A lone tryptophan stands out among the many small, nonpolar residues of this site on an SseB N-terminal domain-containing protein. It sits on a strand, with loops and a short helical stretch completing the surface offered to a two-helix minibinder of 67 residues.

Target sequence: MGEFRRSEVRVPVEDDSVVSVEAGGIRWLFAFTDDAALARFAEARGETLDERVLVYGAWLLDRVIPRVGGPVGIAVDAGSATGMALPPAAGIVPDSAVAVAVPVAVEGTGVRGAGA

Starting binder: SKEEADRAARAFLDQFVKFRRARDRLERAGGDDGDGEAAWRLLKAYYAELQRASQRFMYYLFKYASQ

Co-folded model of the target and the binder:
Amino acid sequence: MGEFRRSEVRVPVEDDSVVSVEAGGIRWLFAFTDDAALARFAEARGETLDERVLVYGAWLLDRVIPRVGGPVGIAVDAGSATGMALPPAAGIVPDSAVAVAVPVAVEGTGVRGAGA
Amino acid sequence: SKEEADRAARAFLDQFVKFRRARDRLERAGGDDGDGEAAWRLLKAYYAELQRASQRFMYYLFKYASQ
């Protein structure tokens, strides 16, 4: 996902930790491509999300996810019709966060042509 | 509920594996025979199912995370 890595996303933070939930044995972080998407998520929670960080997707993948530990996926724009999930798979998330082994996995696919 | 989010997450991951395998099979087949057309049709079907599983998972994940 070269385009995600170059995208700026908002990542909600609570108590000095990124907001996450566990589903299917995987920890899911939330990232939002615009303020409206984040605002919709915050309103649905019924709480203020006073803190967020604005980071490139590459920062989220390379610096944040390894700190989380265990298998990690990313829910992008949860609550939007255009939302999508980035699964914890080789070529999508760092090796430290992979949970899905594909026997004939495409090696090195995380940065196809590096997107720049 | 958490149970619904768990189930939808596993369904999404299963469908992702199926999609990747179908894509890999098409690429390994070399791509220019009659089996190539059947492989493309199958890949498109798996992509559609992956999109449906992804949207269901995102919905249940959103609901669970909001509660």

Every structure and binding outcome here is a computational prediction, untested by experiment.

The tryptophan is the target's W28, and the binder meets it with F12 from helix 1 and F57 and L61 from helix 2. Helix 1 runs from the target's A23 and G24 past its P87 loop toward P103. Helix 2 crosses the target's M84 and A85 and ends beside its F41, A44 and R45. Substitutions are always in the binder, and each variant is compared with the parent, meaning the best design so far.

## Variant 1: S54Q

If the binder takes on S54Q, its engagement with the target will likely be enhanced. Serine at this helix 2 position only grazes the target's M84 and A85. The longer glutamine lies against M84 and hydrogen bonds to the backbone of A85, so reach is the probable advantage, although the binder's R21 slips away from the target's P103. This variant becomes the parent.

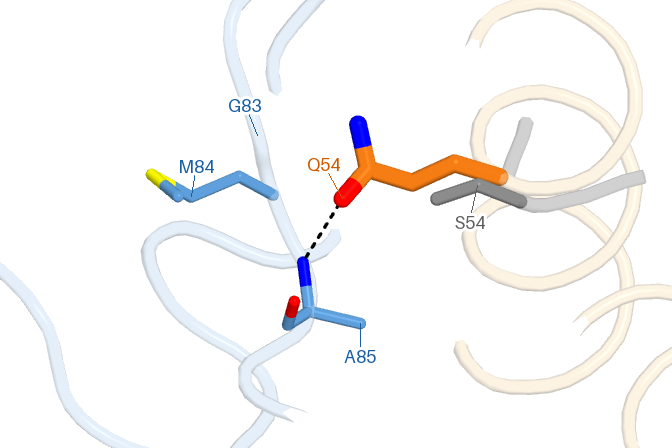
S54Q beside the target's G83, M84 and A85, with the old side chain gray, the new one orange and target residues blue. Dashes in these pictures mark polar contacts in a single prediction; some don't hold up in repeat predictions, and the text doesn't count them.

## Variant 2: F16K, F57E, A65P

Introduced together, F16K, F57E and A65P produce a large predicted loss in binding. No reliable bound arrangement emerges. In the parent, F16 covers the target's P87, A89 and I92, F57 covers its W28 and A85, and A65 nestles against its F30 and F41. Charges on nonpolar patches and a proline in a helix are all plausible causes, and the parent is kept.

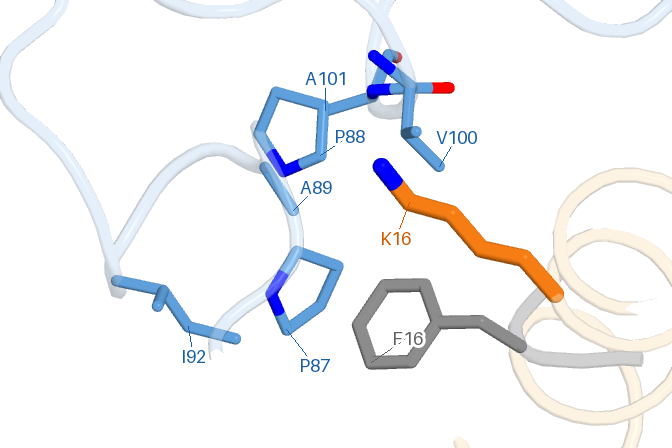
F16K, laid onto the parent's pose, near the target's P87, A89 and I92.

## Variant 3: V17P, M58I

With V17P and M58I, predicted affinity for the target decreases. Isoleucine keeps methionine's partners, the target's A75, A78, G83, M84 and A85, while proline gives up valine's faint touch on the target's V100. Proline lacks the backbone NH that a helix needs, making it a natural suspect, but either substitution could be responsible. Neither is carried forward.

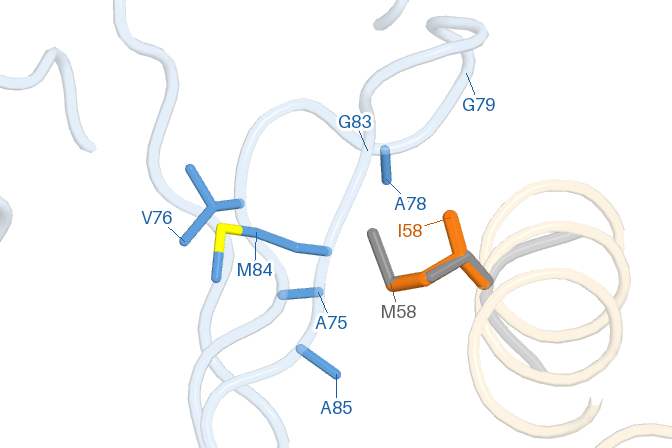
M58I among the target's A75, A78, G83, M84 and A85.

## Variant 4: A5K, A9S, V17S

For A5K, A9S and V17S, the computed binding verdict is much worse. Yet K5 hydrogen bonds to the backbone of the target's E22, and S9 to its A23 backbone and W28. Meanwhile, the binder's L13 loses the target's V100, and its S66 loses A44. The new bonds may not repay the cost of stripping water from polar groups. The parent stays.

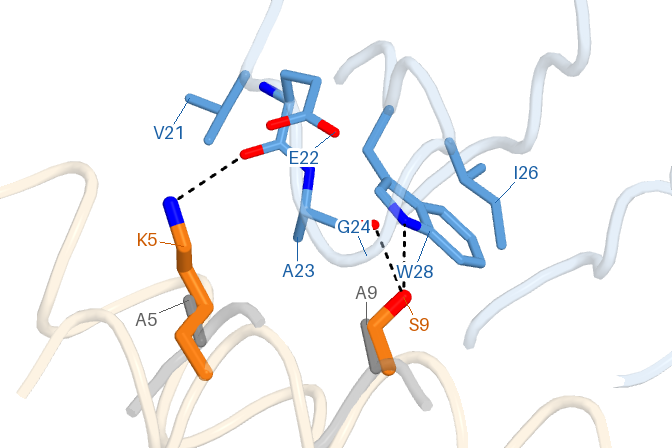
A9S and A5K beside the target's E22, A23 and W28.

## Variant 5: D14N

The binder bearing D14N is predicted to perform like the parent. Neither aspartate nor asparagine at this helix 1 position holds a lasting contact with the target, which probably explains why removing the charge matters so little. D14 is retained.

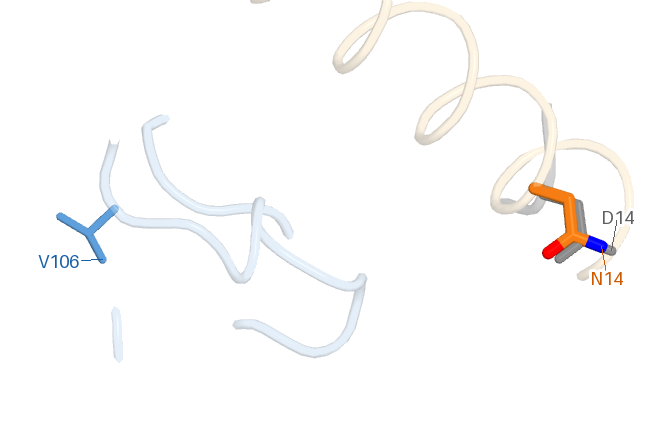
D14N with the target's V106.

## Variant 6: L61Y

If the binder takes on L61Y, its engagement will likely be severely impaired. Leucine fits among the target's V21, W28 and F30. Tyrosine keeps these, adds A23 and A75, and hydrogen bonds to the W28 backbone, but the binder's nearby A65 loses the target's F41. The larger ring may wedge the end of helix 2 out of place, so extra contacts need not mean a better fit. Leucine stays.

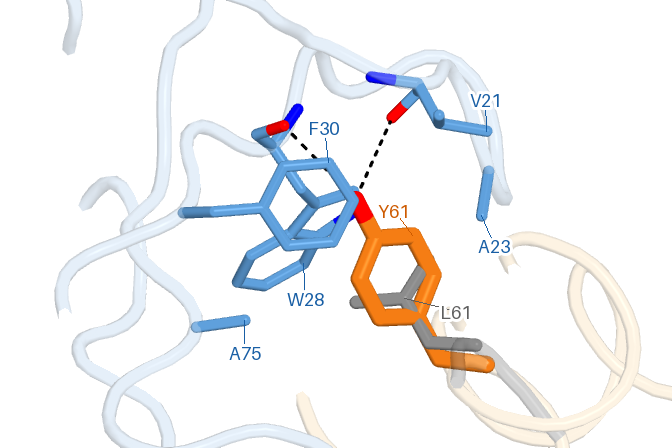
L61Y among the target's V21, A23, W28, F30 and A75.

## Variant 7: K2Y, D6S, Y64F

Introduced into the parent, K2Y, D6S and Y64F produce no net change in predicted binding. Y2 leans on and hydrogen bonds to the target's E22, which lysine only brushed. S6 preserves aspartate's bond to the target's G24 backbone, and F64 meets its V21 as tyrosine did, though the binder's L61 loses that valine. These peripheral positions seem tolerant, and the parent is unchanged.

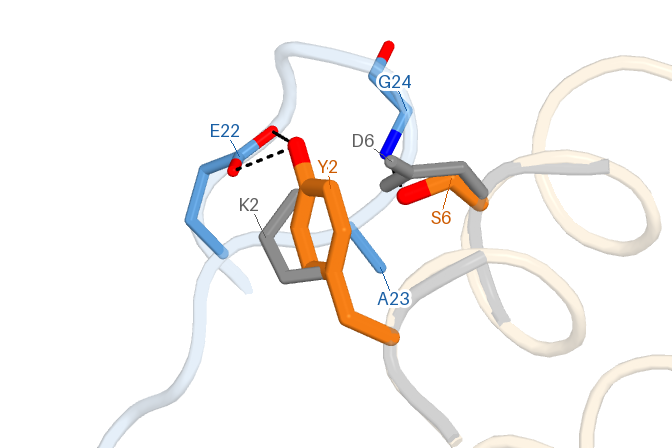
D6S and K2Y beside the target's E22, A23 and G24.

## Variant 8: F19Y, S66T

With F19Y and S66T, predicted affinity increases. Position 19 makes no regular target contact with either ring. Near the tip of helix 2, the parent's serine rests against the target's A44 alone, whereas threonine also reaches F41 and R45. Its extra methyl group plausibly fills space there, though this pair alone cannot assign the credit. Both are carried forward, despite the binder's L13 losing the target's V100.

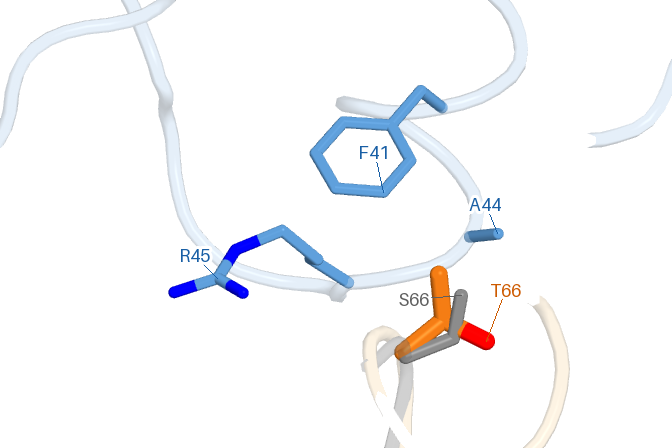
S66T against the target's F41, A44 and R45.

## Variant 9: A65K

For A65K, the computed binding verdict is far worse. Alanine tucks against the target's F30 and F41 while its backbone hydrogen bonds to R45. Lysine loses all of this, merely skimming the target's V21, R45 and E47, and the binder's T66 loses F41 too. A long, charged side chain apparently cannot fit this small aromatic recess, so alanine remains.

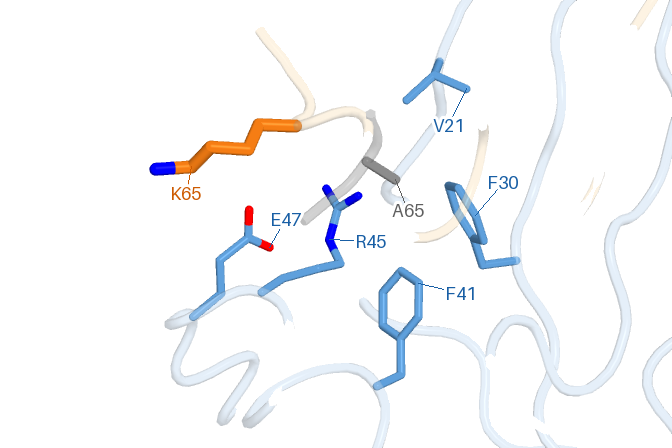
A65K near the target's V21, F30, F41, R45 and E47.

## Variant 10: R21F, L26Y, Y47E

The binder bearing R21F, L26Y and Y47E is predicted to outperform the parent. Phenylalanine settles onto the target's P103, which arginine hardly reached, and the binder's V17 and D24 now meet the target's V100 and P103, respectively. Aromatic rings stack well against proline, an attractive explanation. Binder positions 26 and 47 stay off the interface but could still help through the fold. All three join the parent.

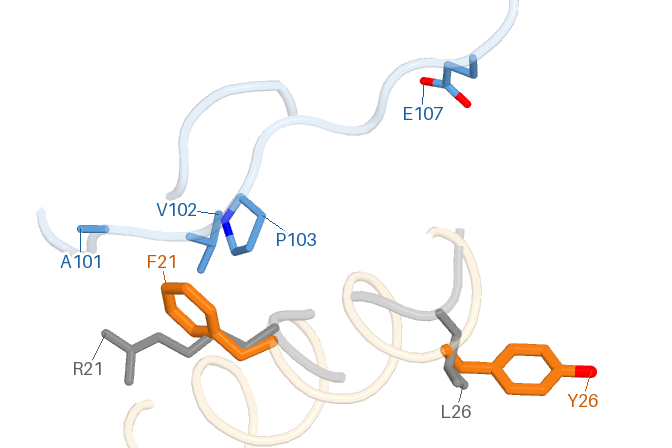
R21F and L26Y with the target's A101, V102 and P103.

## Variant 11: F21Y, M58L

If the binder takes on F21Y and M58L, its engagement will likely be preserved. Tyrosine keeps a ring on the target's P103. Leucine retains the target's A75, G83 and M84 but gives up A78 and A85, while the binder's Q55 gains a hydrogen bond to the G83 backbone. Small gains and losses may cancel, and the parent is kept.

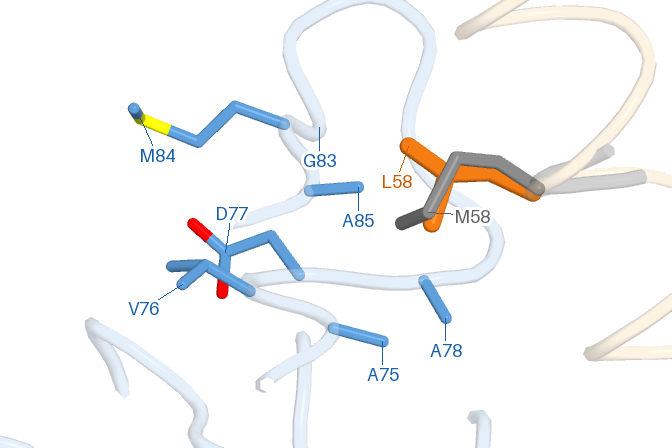
M58L near the target's A75, A78, G83, M84 and A85.

## Variant 12: R20A, R23I, F62M

Introduced together, R20A, R23I and F62M produce a predicted loss in binding. A20 still touches the target's V102, and I23 adds only glancing contacts. M62 keeps the target's F41, A78 and G79 but misses A44, and the binder's L13, V17 and A65 each lose a nonpolar partner. Flexible methionine may support this region less well than a broad ring, though its effect is not isolated. None is adopted.

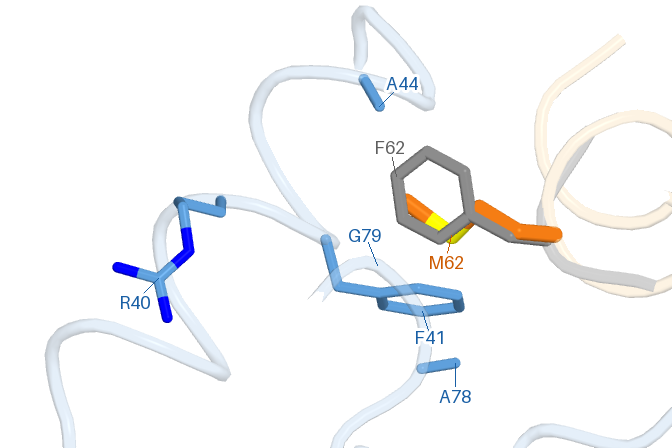
F62M beside the target's F41, A44, A78 and G79.

## Variant 13: Q54E

With Q54E, predicted affinity is maintained. Glutamate has nearly the shape of glutamine, and it likewise lies along the target's M84 and hydrogen bonds to the A85 backbone. This suggests that length and a hydrogen-bond acceptor matter more here than charge. The parent keeps glutamine.

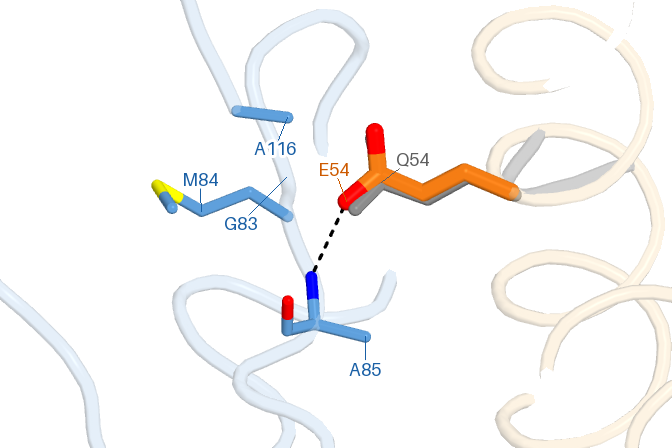
Q54E beside the target's G83, M84 and A85.

## Variant 14: R20P

For R20P, the computed binding verdict is much worse. Arginine lies against the target's V102, whereas proline meets P103 instead. The disturbance spreads along helix 1: L13 loses the target's W28 and P88, D24 loses its P103, and D6 comes close to its like-charged E22. Proline probably distorts the helix and shifts its whole contact face. R20 is retained.

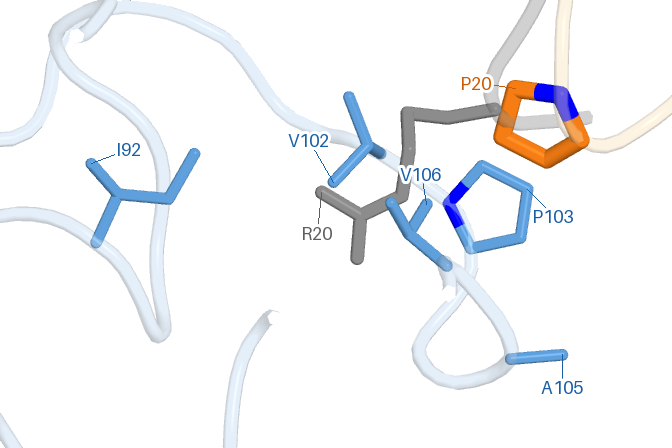
R20P near the target's V102 and P103.

## Variant 15: F21H, Q54Y, F57L

The binder bearing F21H, Q54Y and F57L is predicted to fall far short of the parent. H21 still meets the target's P103. Y54 trades the A85 backbone bond for bonds to the target's G83 and M84, and L57 keeps its W28 but loses A85. The binder's L13 also leaves W28. Looser packing around the tryptophan is a possible cause, though blame cannot be divided, and the parent stays.

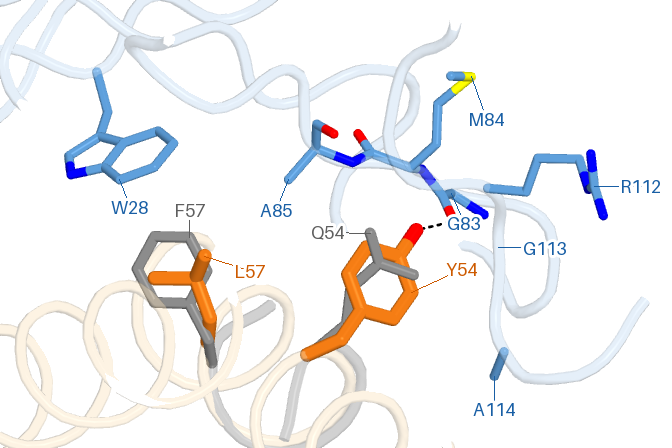
Q54Y and F57L near the target's W28, G83, M84 and A85.

## Variant 16: V17L, F21L, R23W

If the binder takes on V17L, F21L and R23W, its engagement will likely be impaired. L17 keeps the target's V100, and W23 finds no consistent partner. L21 only brushes the target's P103, which the binder's D24 also loses. The result fits the idea that a flat ring suits this proline, without proving it. All three are dropped.

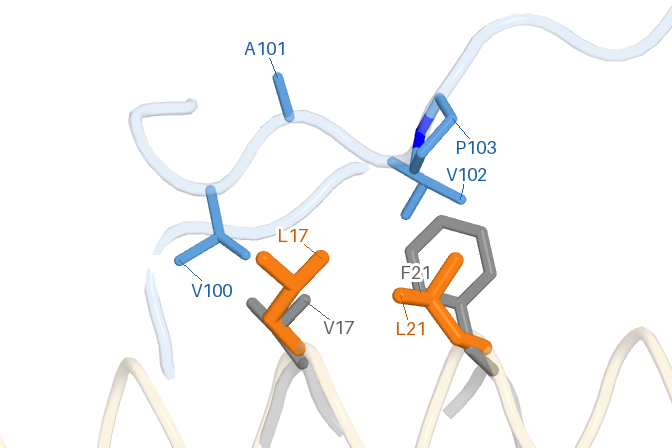
V17L and F21L beside the target's V100, V102 and P103.

## Variant 17: Y19F

Introduced into the parent, Y19F produces no net change in predicted binding. Neither ring engages the target steadily, although the binder's L13 loses the target's W28. Because this reverses half of variant 8 at no evident cost, S66T is the likelier source of that earlier gain. The parent keeps Y19.

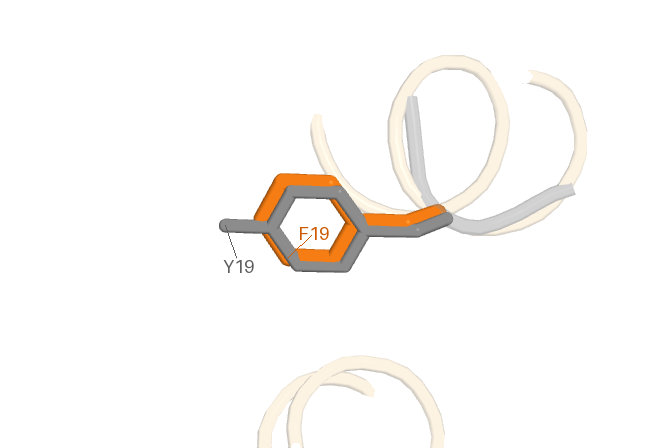
Y19F, with no target residue close enough to be drawn.

## What the target wants from a binder

The best design is variant 10, which carries F19Y, R21F, L26Y, Y47E, S54Q and S66T. Its interface is modelled with confidence, and its predicted binding is far better than that of the starting design.

Final binder: SKEEADRAARAFLDQFVKYRFARDRYERAGGDDGDGEAAWRLLKAYEAELQRAQQRFMYYLFKYATQ

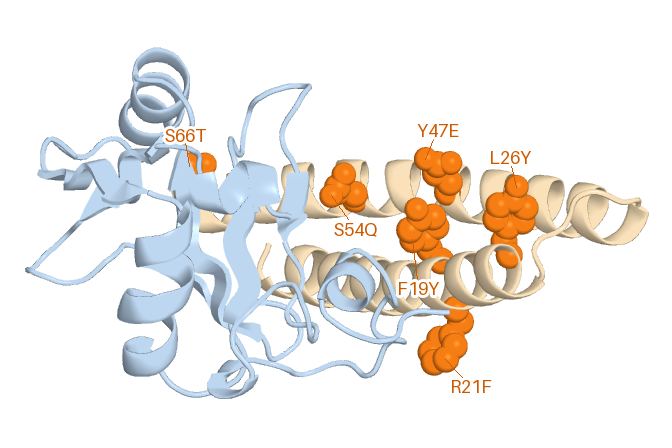
The final complex, with the target pale blue, the binder pale orange and the side chains that differ from the start as orange spheres.

The predictions favor a largely nonpolar face on two unbroken helices. The binder's F12, L13, F57 and L61 surround the target's W28, F16 covers its P87 loop, and F62 rests by its F41. Position 58 takes methionine and appears to tolerate leucine. Size matters as well: the models prefer leucine to tyrosine at 61, and alanine to lysine at 65.

Around this core, they favor glutamine or glutamate at 54 to reach the target's A85 backbone, probably threonine at 66 against its F41, A44 and R45, and probably phenylalanine or tyrosine at 21 over its P103. Binder positions 14 and 19 accept conservative changes, as 2, 6 and 64 seem to.

They disfavor proline within the helices, charges on the nonpolar patches, and extra bulk where the fit is already close, even when that bulk brings a new hydrogen bond.